Student: The target is a UPF0223 family protein from Lactobacillaceae: MKKENNNYEYPIDYDWSTEEITNIIKFYNVIEEAYEGGVDKNKLLSAYNDFRKIVPMKMDQNNLSKRFETESGYSIYKVIKAAQGATIEYIKF

The starting antibody Fv, numbered sequentially along each chain, is: VH: EVQLVESGGGLVQPGGSLRLSCAASGFTITYYDMHWVRQAPGKGLEWVGLISPGDGRTIYDPKFQDRATISADNSKNTAYLQMNSLRAEDTAVYYCARRGLPPIDYWGQGTLVTVSS VL: DIQMTQSPSSLSASVGDRVTITCRASRDIDDNLNWYQQKPGKAPKVLIYYADKLEEGVPSRFSGSGSGTDYTLTISSLQPEDFATYYCLQDVTGVATFGQGTKVEIK

Predicted starting complex, target first:
Amino acid sequence: MKKENNNYEYPIDYDWSTEEITNIIKFYNVIEEAYEGGVDKNKLLSAYNDFRKIVPMKMDQNNLSKRFETESGYSIYKVIKAAQGATIEYIKF
Amino acid sequence: EVQLVESGGGLVQPGGSLRLSCAASGFTITYYDMHWVRQAPGKGLEWVGLISPGDGRTIYDPKFQDRATISADNSKNTAYLQMNSLRAEDTAVYYCARRGLPPIDYWGQGTLVTVSS
Amino acid sequence: DIQMTQSPSSLSASVGDRVTITCRASRDIDDNLNWYQQKPGKAPKVLIYYADKLEEGVPSRFSGSGSGTDYTLTISSLQPEDFATYYCLQDVTGVATFGQGTKVEIK
């Protein structure tokens, strides 16, 4: 879900299928949730795994992450690293 | 705490094989790429390859592709490296490592494989 | 496919010196460059990711810069614990490539 008062665009490759775009947006949404109120760790890591399947090349992953941070101010790296190291079930920034 | 522990190193003869294990704790490997990197004594770091345990996808440096196999057992939270047809230049400390987004961020302490001619 | 050329191969410096290490890629890697520190007998440790972003817990005397094919790691005031070998790594295509390393010796 997008921020209520923020008009930034999600980085999207329009060559993706509708299903792929939906899953990529879902991944961006769980990153936003981690910053804006907290998110279940397993939900976050599941969305990340789906992201990696859609965007298998490291260059493309890095490009999307950089563009998303530029638009949103949110670091995908920090959120995923926290989830990957967490012993708790809830990730909040 | 994130930990990676390599095992299975030791002395092998030329033409033999290595079979290394990387036991992970503090995280679930199916959400990461697991990498193998080696370092010959006094030399630099050399990337061998990776596995994505969640879907089984593997990528190798081309120079190892014909004789290296990287695999994972998700129920044991463990990645593996098998290399065959070993030569003296394969003598190295072999590291396993986890890739987060974007970097390789945690490394094991390594296990030494010595290929004696 | 991407070659990484790191320089210098070694250097000696005094505590307090500013140290720079460079890494050149054979083609544009679009900031997909990471820097690692390795102390003798230890595994590497990430310092910098995305060319210029400091890993959490890494002292602020470390910084990264550059773009395209040319990247630099800087230590603004060298400390005794910075004696180590430093590596750059590109991972643009899924096949990772390390630079050859730079050994930093403290006088």

Tutor: All structures and changes in binding here are predictions, not measurements.

Student: Does HC R99P, in CDR-H3, leave binding intact?

Tutor: No, it is predicted to impair binding. Proline removes a positive charge and constrains the backbone, but neither this mutant nor the starting design docks reliably, so contacts cannot explain the loss.

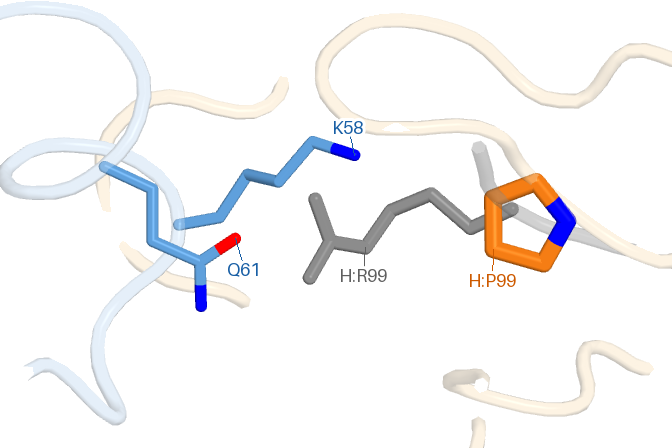
HC R99P near target K58 and Q61, with the old side chain gray, the new one orange and target residues blue. Only one of the repeated predictions is pictured each time, with dashes for its possible hydrogen bonds; the text counts only contacts that most of the models share.

Student: Does HC G26R/L101M with LC Y50K/D91N enhance binding?

Tutor: No, it reduces predicted binding. The edits span CDR-H1, H3, L2 and L3 and make the binder more positive. The placement stays uncertain, and no single edit can be blamed.

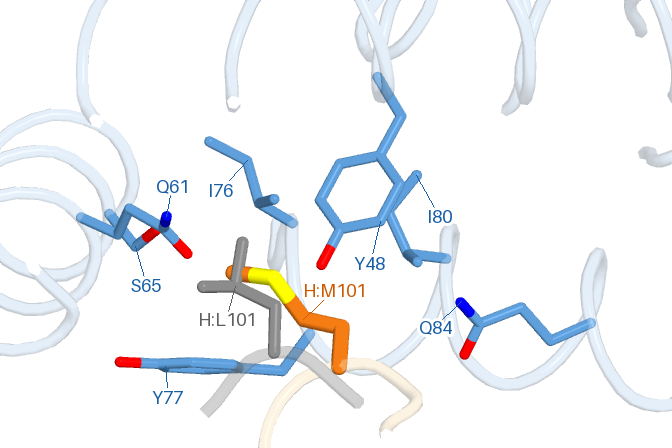
HC L101M with target residues including Q61, S65, I76 and Y77.

Student: Judge HC F27Y/Y31Q/Y32R/D105G: does binding drop?

Tutor: Yes, in the model it drops. CDR-H1 trades aromatic rings at HC 31 and 32 for flexible polar side chains, and CDR-H3 loses an acid. Without a dependable complex, the cause is unclear.

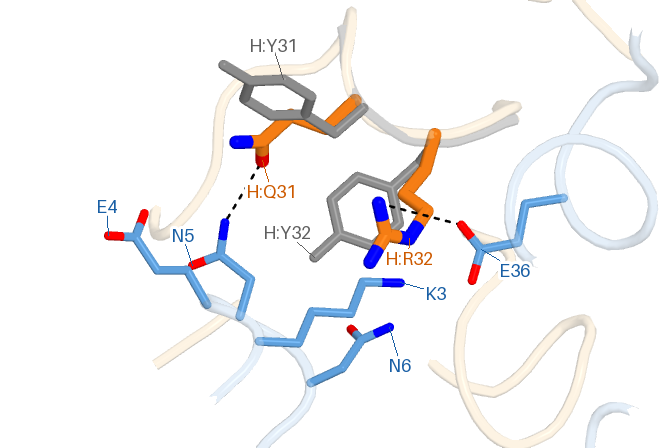
HC Y31Q/Y32R near target K3, E4, N5, N6 and E36, with the old binder overlaid on the new pose.

Student: Is binding preserved, improved or reduced following LC Y49H?

Tutor: Reduced, by prediction. This framework position just before CDR-L2 gets a smaller, more polar ring, but there are no trustworthy contacts to compare.

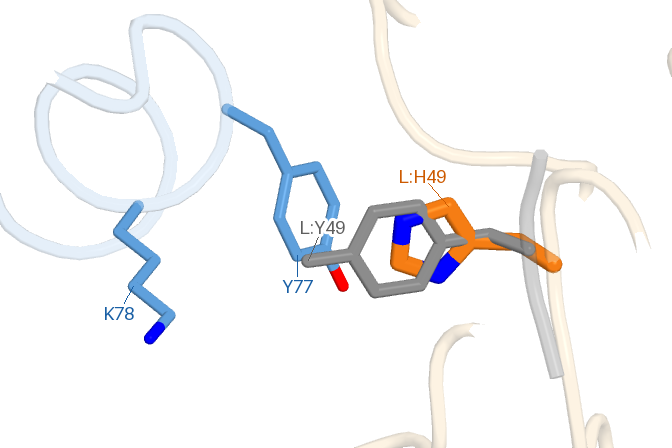
LC Y49H beside target Y77 and K78.

Student: Next door in CDR-L2, does LC Y50H leave binding intact?

Tutor: Yes, predicted binding is essentially untouched. Neither ring gives a well-defined complex, so the starting design remains the best so far.

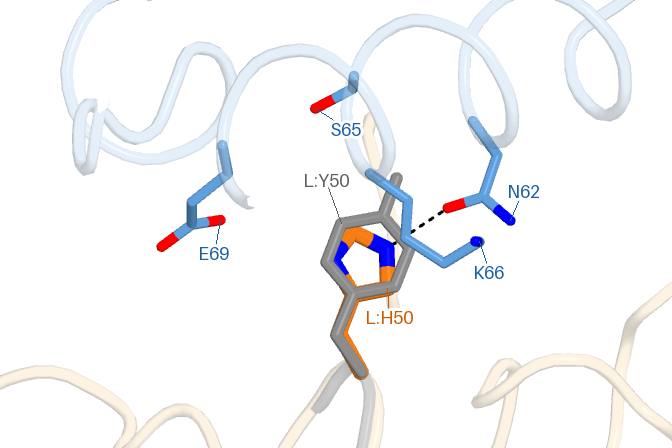
LC Y50H near target N62, S65, K66 and E69, with the old binder overlaid on the new pose.

Student: Does HC G26K enhance binding?

Tutor: No, computed binding is about the same. The mutant does take up a defined position, but the new CDR-H1 lysine only grazes target Q84 and G85. The edit is not kept.

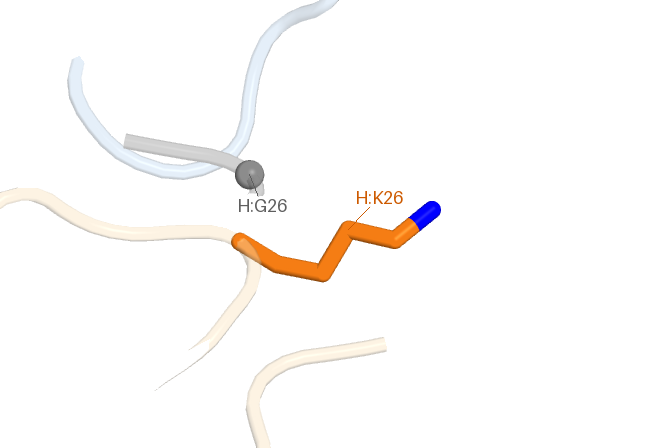
HC G26K, with no target residue close enough to be drawn.

Student: Judge HC G100S: does binding drop?

Tutor: No, it is predicted to climb. Where the glycine version has no settled pose, this CDR-H3 serine rests against target Y77. Serine allows fewer backbone shapes than glycine, so it may steady the loop as well as adding contact. This becomes the best design so far, and the next edits build on it.

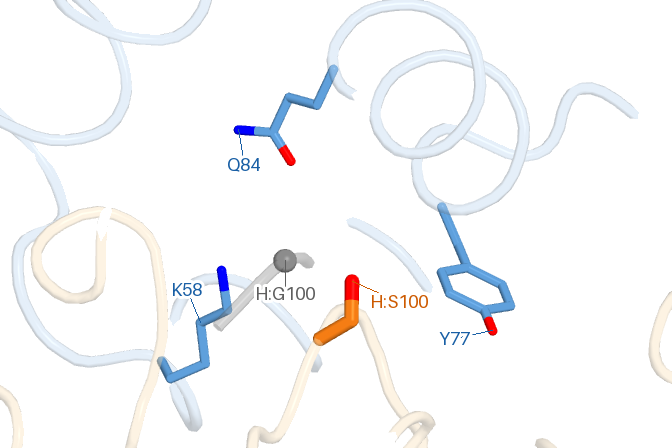
HC G100S with target K58, Y77 and Q84.

Student: Is binding preserved, improved or reduced following LC Y49S?

Tutor: Reduced, in the model. In the best design so far, LC Y49 lies against target Y77, and with serine the docking becomes uncertain. Since histidine also fared worse earlier, the larger tyrosine ring probably supplies packing that neither replacement matches.

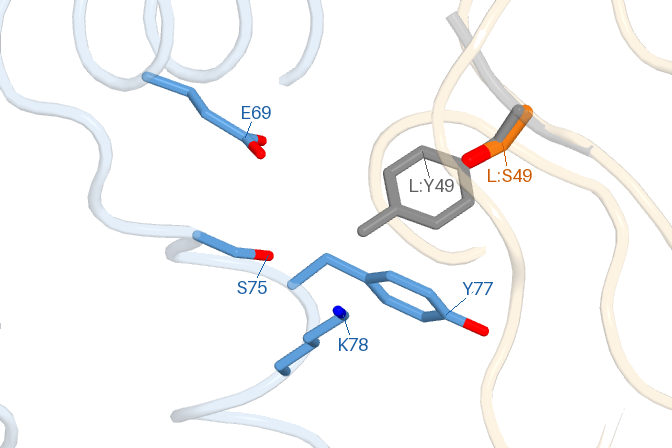
LC Y49S near target E69, S75, Y77 and K78, with the mutant overlaid on the earlier design's pose.

Student: Does LC E55M leave binding intact?

Tutor: No, it severely impairs predicted binding. This CDR-L2 glutamate hydrogen-bonds to target Y77, packs against it and forms a salt bridge with target K81. Methionine is similar in length but has no carboxylate, which likely explains why the mutant no longer docks convincingly.

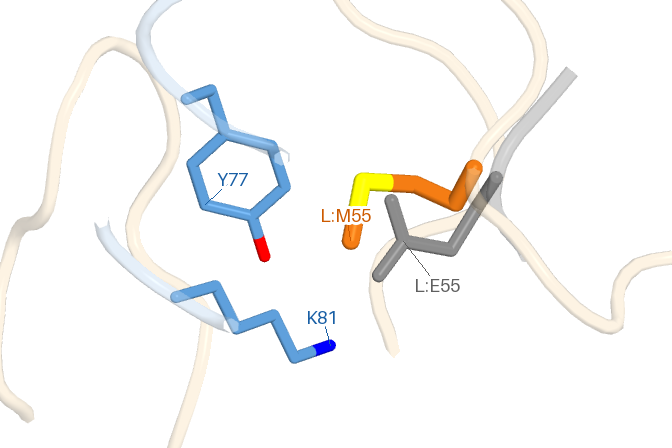
LC E55M with target Y77 and K81.

Student: Does HC I59N, in CDR-H2, enhance binding?

Tutor: No, it is expected to reduce binding, and the pose becomes unreliable. The isoleucine has no consistent contact with the target, so the interface doesn't explain this. It might support neighboring binder residues.

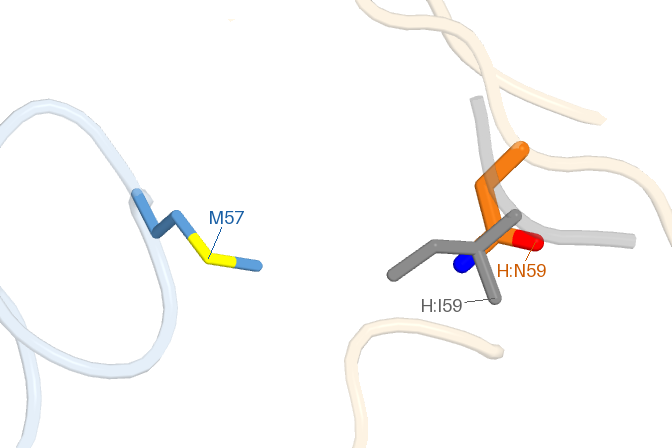
HC I59N near target M57.

Student: Judge HC Y32W: does binding drop?

Tutor: No, it holds steady in the prediction. The CDR-H1 tyrosine packs against target Q84 and hydrogen-bonds to it. Tryptophan loses that bond but keeps the packing and reaches target K58, apparently an even trade. Tyrosine stays.

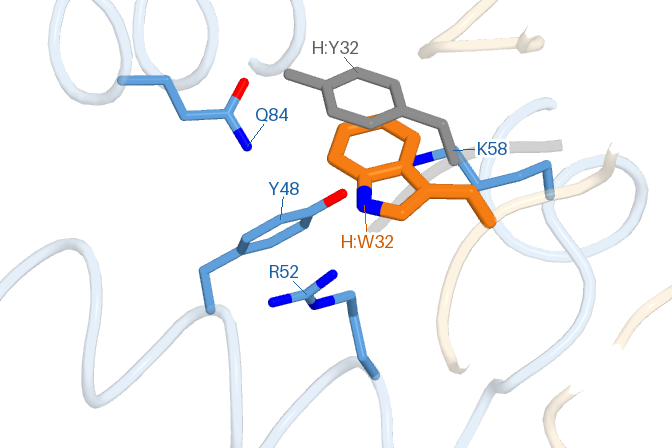
HC Y32W with target Y48, R52, K58 and Q84.

Student: Is binding preserved, improved or reduced following HC D105E?

Tutor: Preserved, as modelled. Both acids sit against target Y77, so this CDR-H3 position seems to have room for the extra methylene without profiting from it. Aspartate stays.

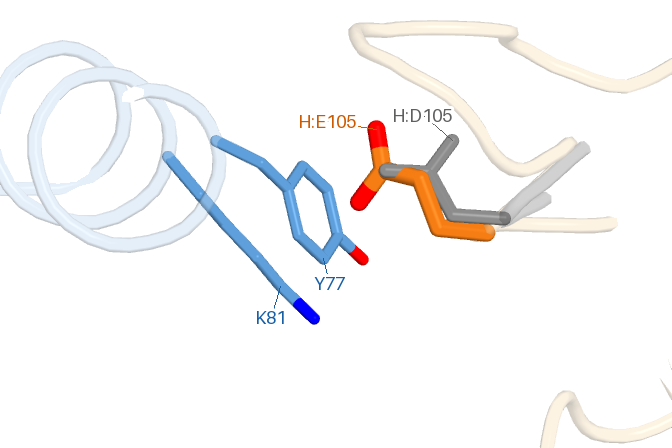
HC D105E with target Y77 and K81.

Student: Does HC R57W leave binding intact?

Tutor: No, it impairs computed binding. The CDR-H2 arginine lies against M57 in a target loop, and with tryptophan there is no clear docking. An aromatic ring can suit methionine, but here it may be too bulky and rigid to replace a flexible chain.

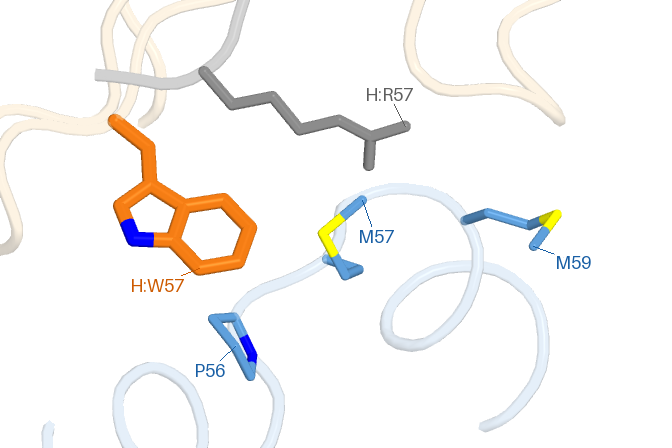
HC R57W with target P56, M57 and M59.

Student: Does HC Y31S enhance binding?

Tutor: No, predicted binding is roughly unaltered. The CDR-H1 tyrosine hydrogen-bonds to target N49, packs against N49 and R52, and has a backbone-mediated hydrogen bond with target K58. Serine keeps a bond to N49 and has a backbone-mediated one with R52 instead. Those polar contacts may be enough here, but the edit is not kept.

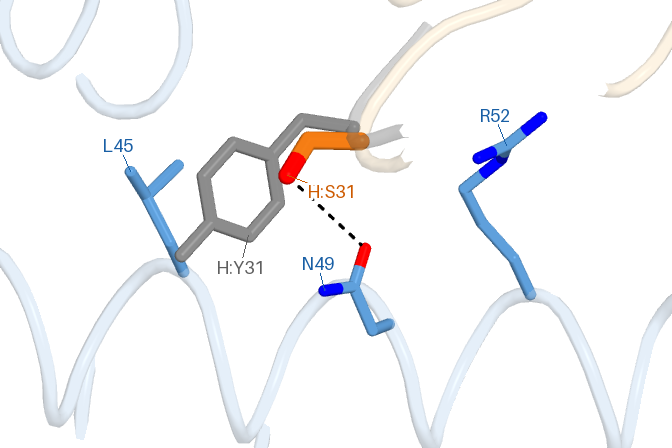
HC Y31S near target L45, N49 and R52, with the old binder overlaid on the new pose.

Student: Judge HC L101I/P103H with LC N32D/Y50W: does binding drop?

Tutor: No, it climbs sharply in the prediction, making this the best design so far. In CDR-H3, HC I101 keeps leucine's packing against target Q61, N62 and Y77 but loses K58. HC H103 touches target Y77 as proline did and adds a hydrogen bond to it.

LC Y50 packed against target K66 and hydrogen-bonded to the backbone of N62 and K66. LC W50 bonds to N62 and spreads its broader ring over N62, S65, K66 and E69 on that helix. In CDR-L1, LC N32 only brushed target K66. LC D32 is similarly light on N62, N63 and K66, but brings a negative charge near the lysine. Wider packing and better polar pairing could both help, though the credit cannot be divided among the edits.

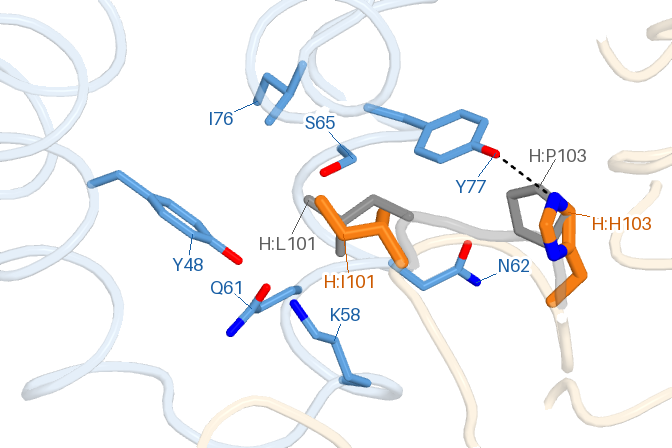
HC L101I/P103H with target residues including K58, Q61, N62 and Y77.

Student: Is binding preserved, improved or reduced following HC P102S?

Tutor: Improved, according to the model. The proline packed against target Y77, while serine just skims N62 and Y77, so the benefit seems to lie elsewhere. HC T28 gains a backbone-mediated hydrogen bond with target Q84, and HC Y31 gains packing against target L45 and Y48. Meanwhile HC I101 loses its contact with target N62, and HC H103 its hydrogen bond to Y77. Freeing CDR-H3 from proline may let the binder reseat itself. This is now the best design so far.

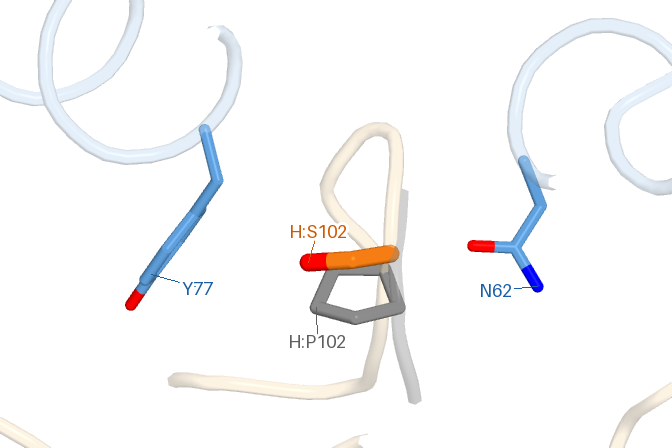
HC P102S with target N62 and Y77.

Student: Does HC D33N/I101H/S102R with LC D30G leave binding intact?

Tutor: No, predicted binding is badly impaired, and the complex loses its definition. Beforehand, HC D33 touches target K58, HC I101 nestles among target F51, Q61, S65, I76 and Y77, and HC S102 makes only glancing contact. LC D30 has a salt bridge and a backbone-mediated hydrogen bond with target K66. A polar ring in a partly hydrophobic pocket, a bulky arginine beside it and the lost salt bridge are all plausible causes, but none is isolated.

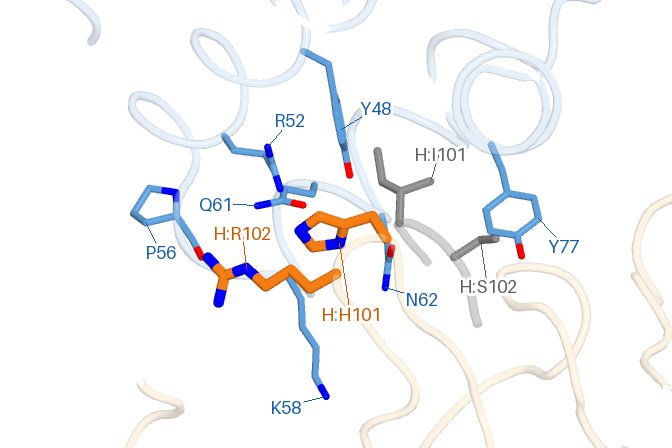
HC I101H/S102R with target residues including K58, Q61, N62 and Y77.

Student: Does HC D33S enhance binding?

Tutor: Yes, it is predicted to enhance binding, and it is kept. The CDR-H1 aspartate touched target K58 without forming a salt bridge, and serine makes no lasting target contact. Yet HC L50 now packs against K58, LC D91 gains a backbone-mediated hydrogen bond with it, and LC V92 meets target M59. The smaller, neutral side chain may let K58 settle between the chains.

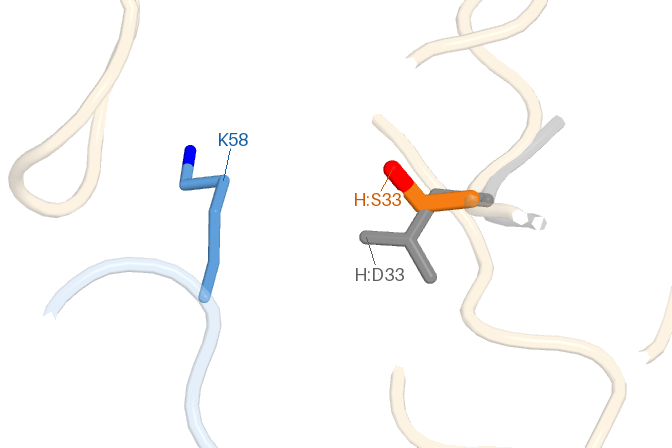
HC D33S with target K58.

Student: Which design is best overall?

Tutor: The one carrying HC D33S/G100S/L101I/P102S/P103H and LC N32D/Y50W. It has a confidently modelled interface and is predicted to bind far better than the start: VH: EVQLVESGGGLVQPGGSLRLSCAASGFTITYYSMHWVRQAPGKGLEWVGLISPGDGRTIYDPKFQDRATISADNSKNTAYLQMNSLRAEDTAVYYCARRSISHIDYWGQGTLVTVSS VL: DIQMTQSPSSLSASVGDRVTITCRASRDIDDDLNWYQQKPGKAPKVLIYWADKLEEGVPSRFSGSGSGTDYTLTISSLQPEDFATYYCLQDVTGVATFGQGTKVEIK

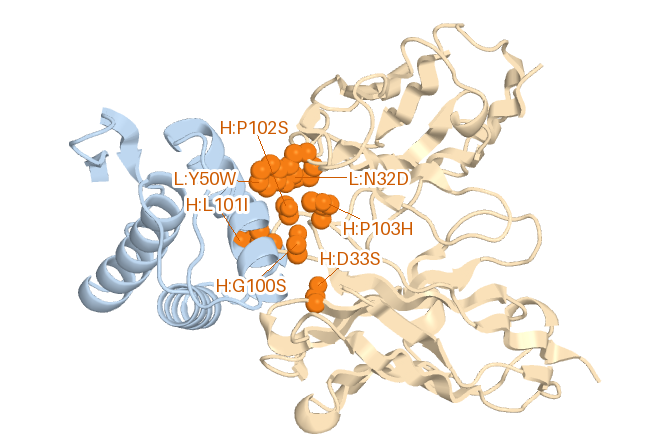
The final complex, with the target pale blue, the binder pale orange and the side chains that differ from the start as orange spheres.

Student: What does this target want from a binder?

Tutor: The predictions favor surrounding target Y77 with a tyrosine at LC 49, a small serine at HC 100, and HC H103 and D105. They strongly favor the glutamate at LC 55, which links target Y77 and K81. Beside these, a hydrophobic HC I101 fills the pocket near target F51 and I76.

Along the helix from target N62 to E69, the favored design places a broad aromatic at LC 50 and acids at LC 30 and 32, both of which end up salt-bridged to target K66. These positions only changed in groups among the later designs, so their individual value is less certain. On the other side, HC Y31 and Y32 meet target N49 and Q84, tolerating serine and tryptophan respectively. Small serines are preferred at HC 33 and 102, where they seem to let other residues fit better.

The predictions argue against removing the acid at LC 55, shrinking LC Y49, or putting proline at HC 99, tryptophan at HC 57 or asparagine at HC 59. They also caution against assuming that every target lysine needs another acid nearby: K58 is better served with serine at HC 33 than with aspartate.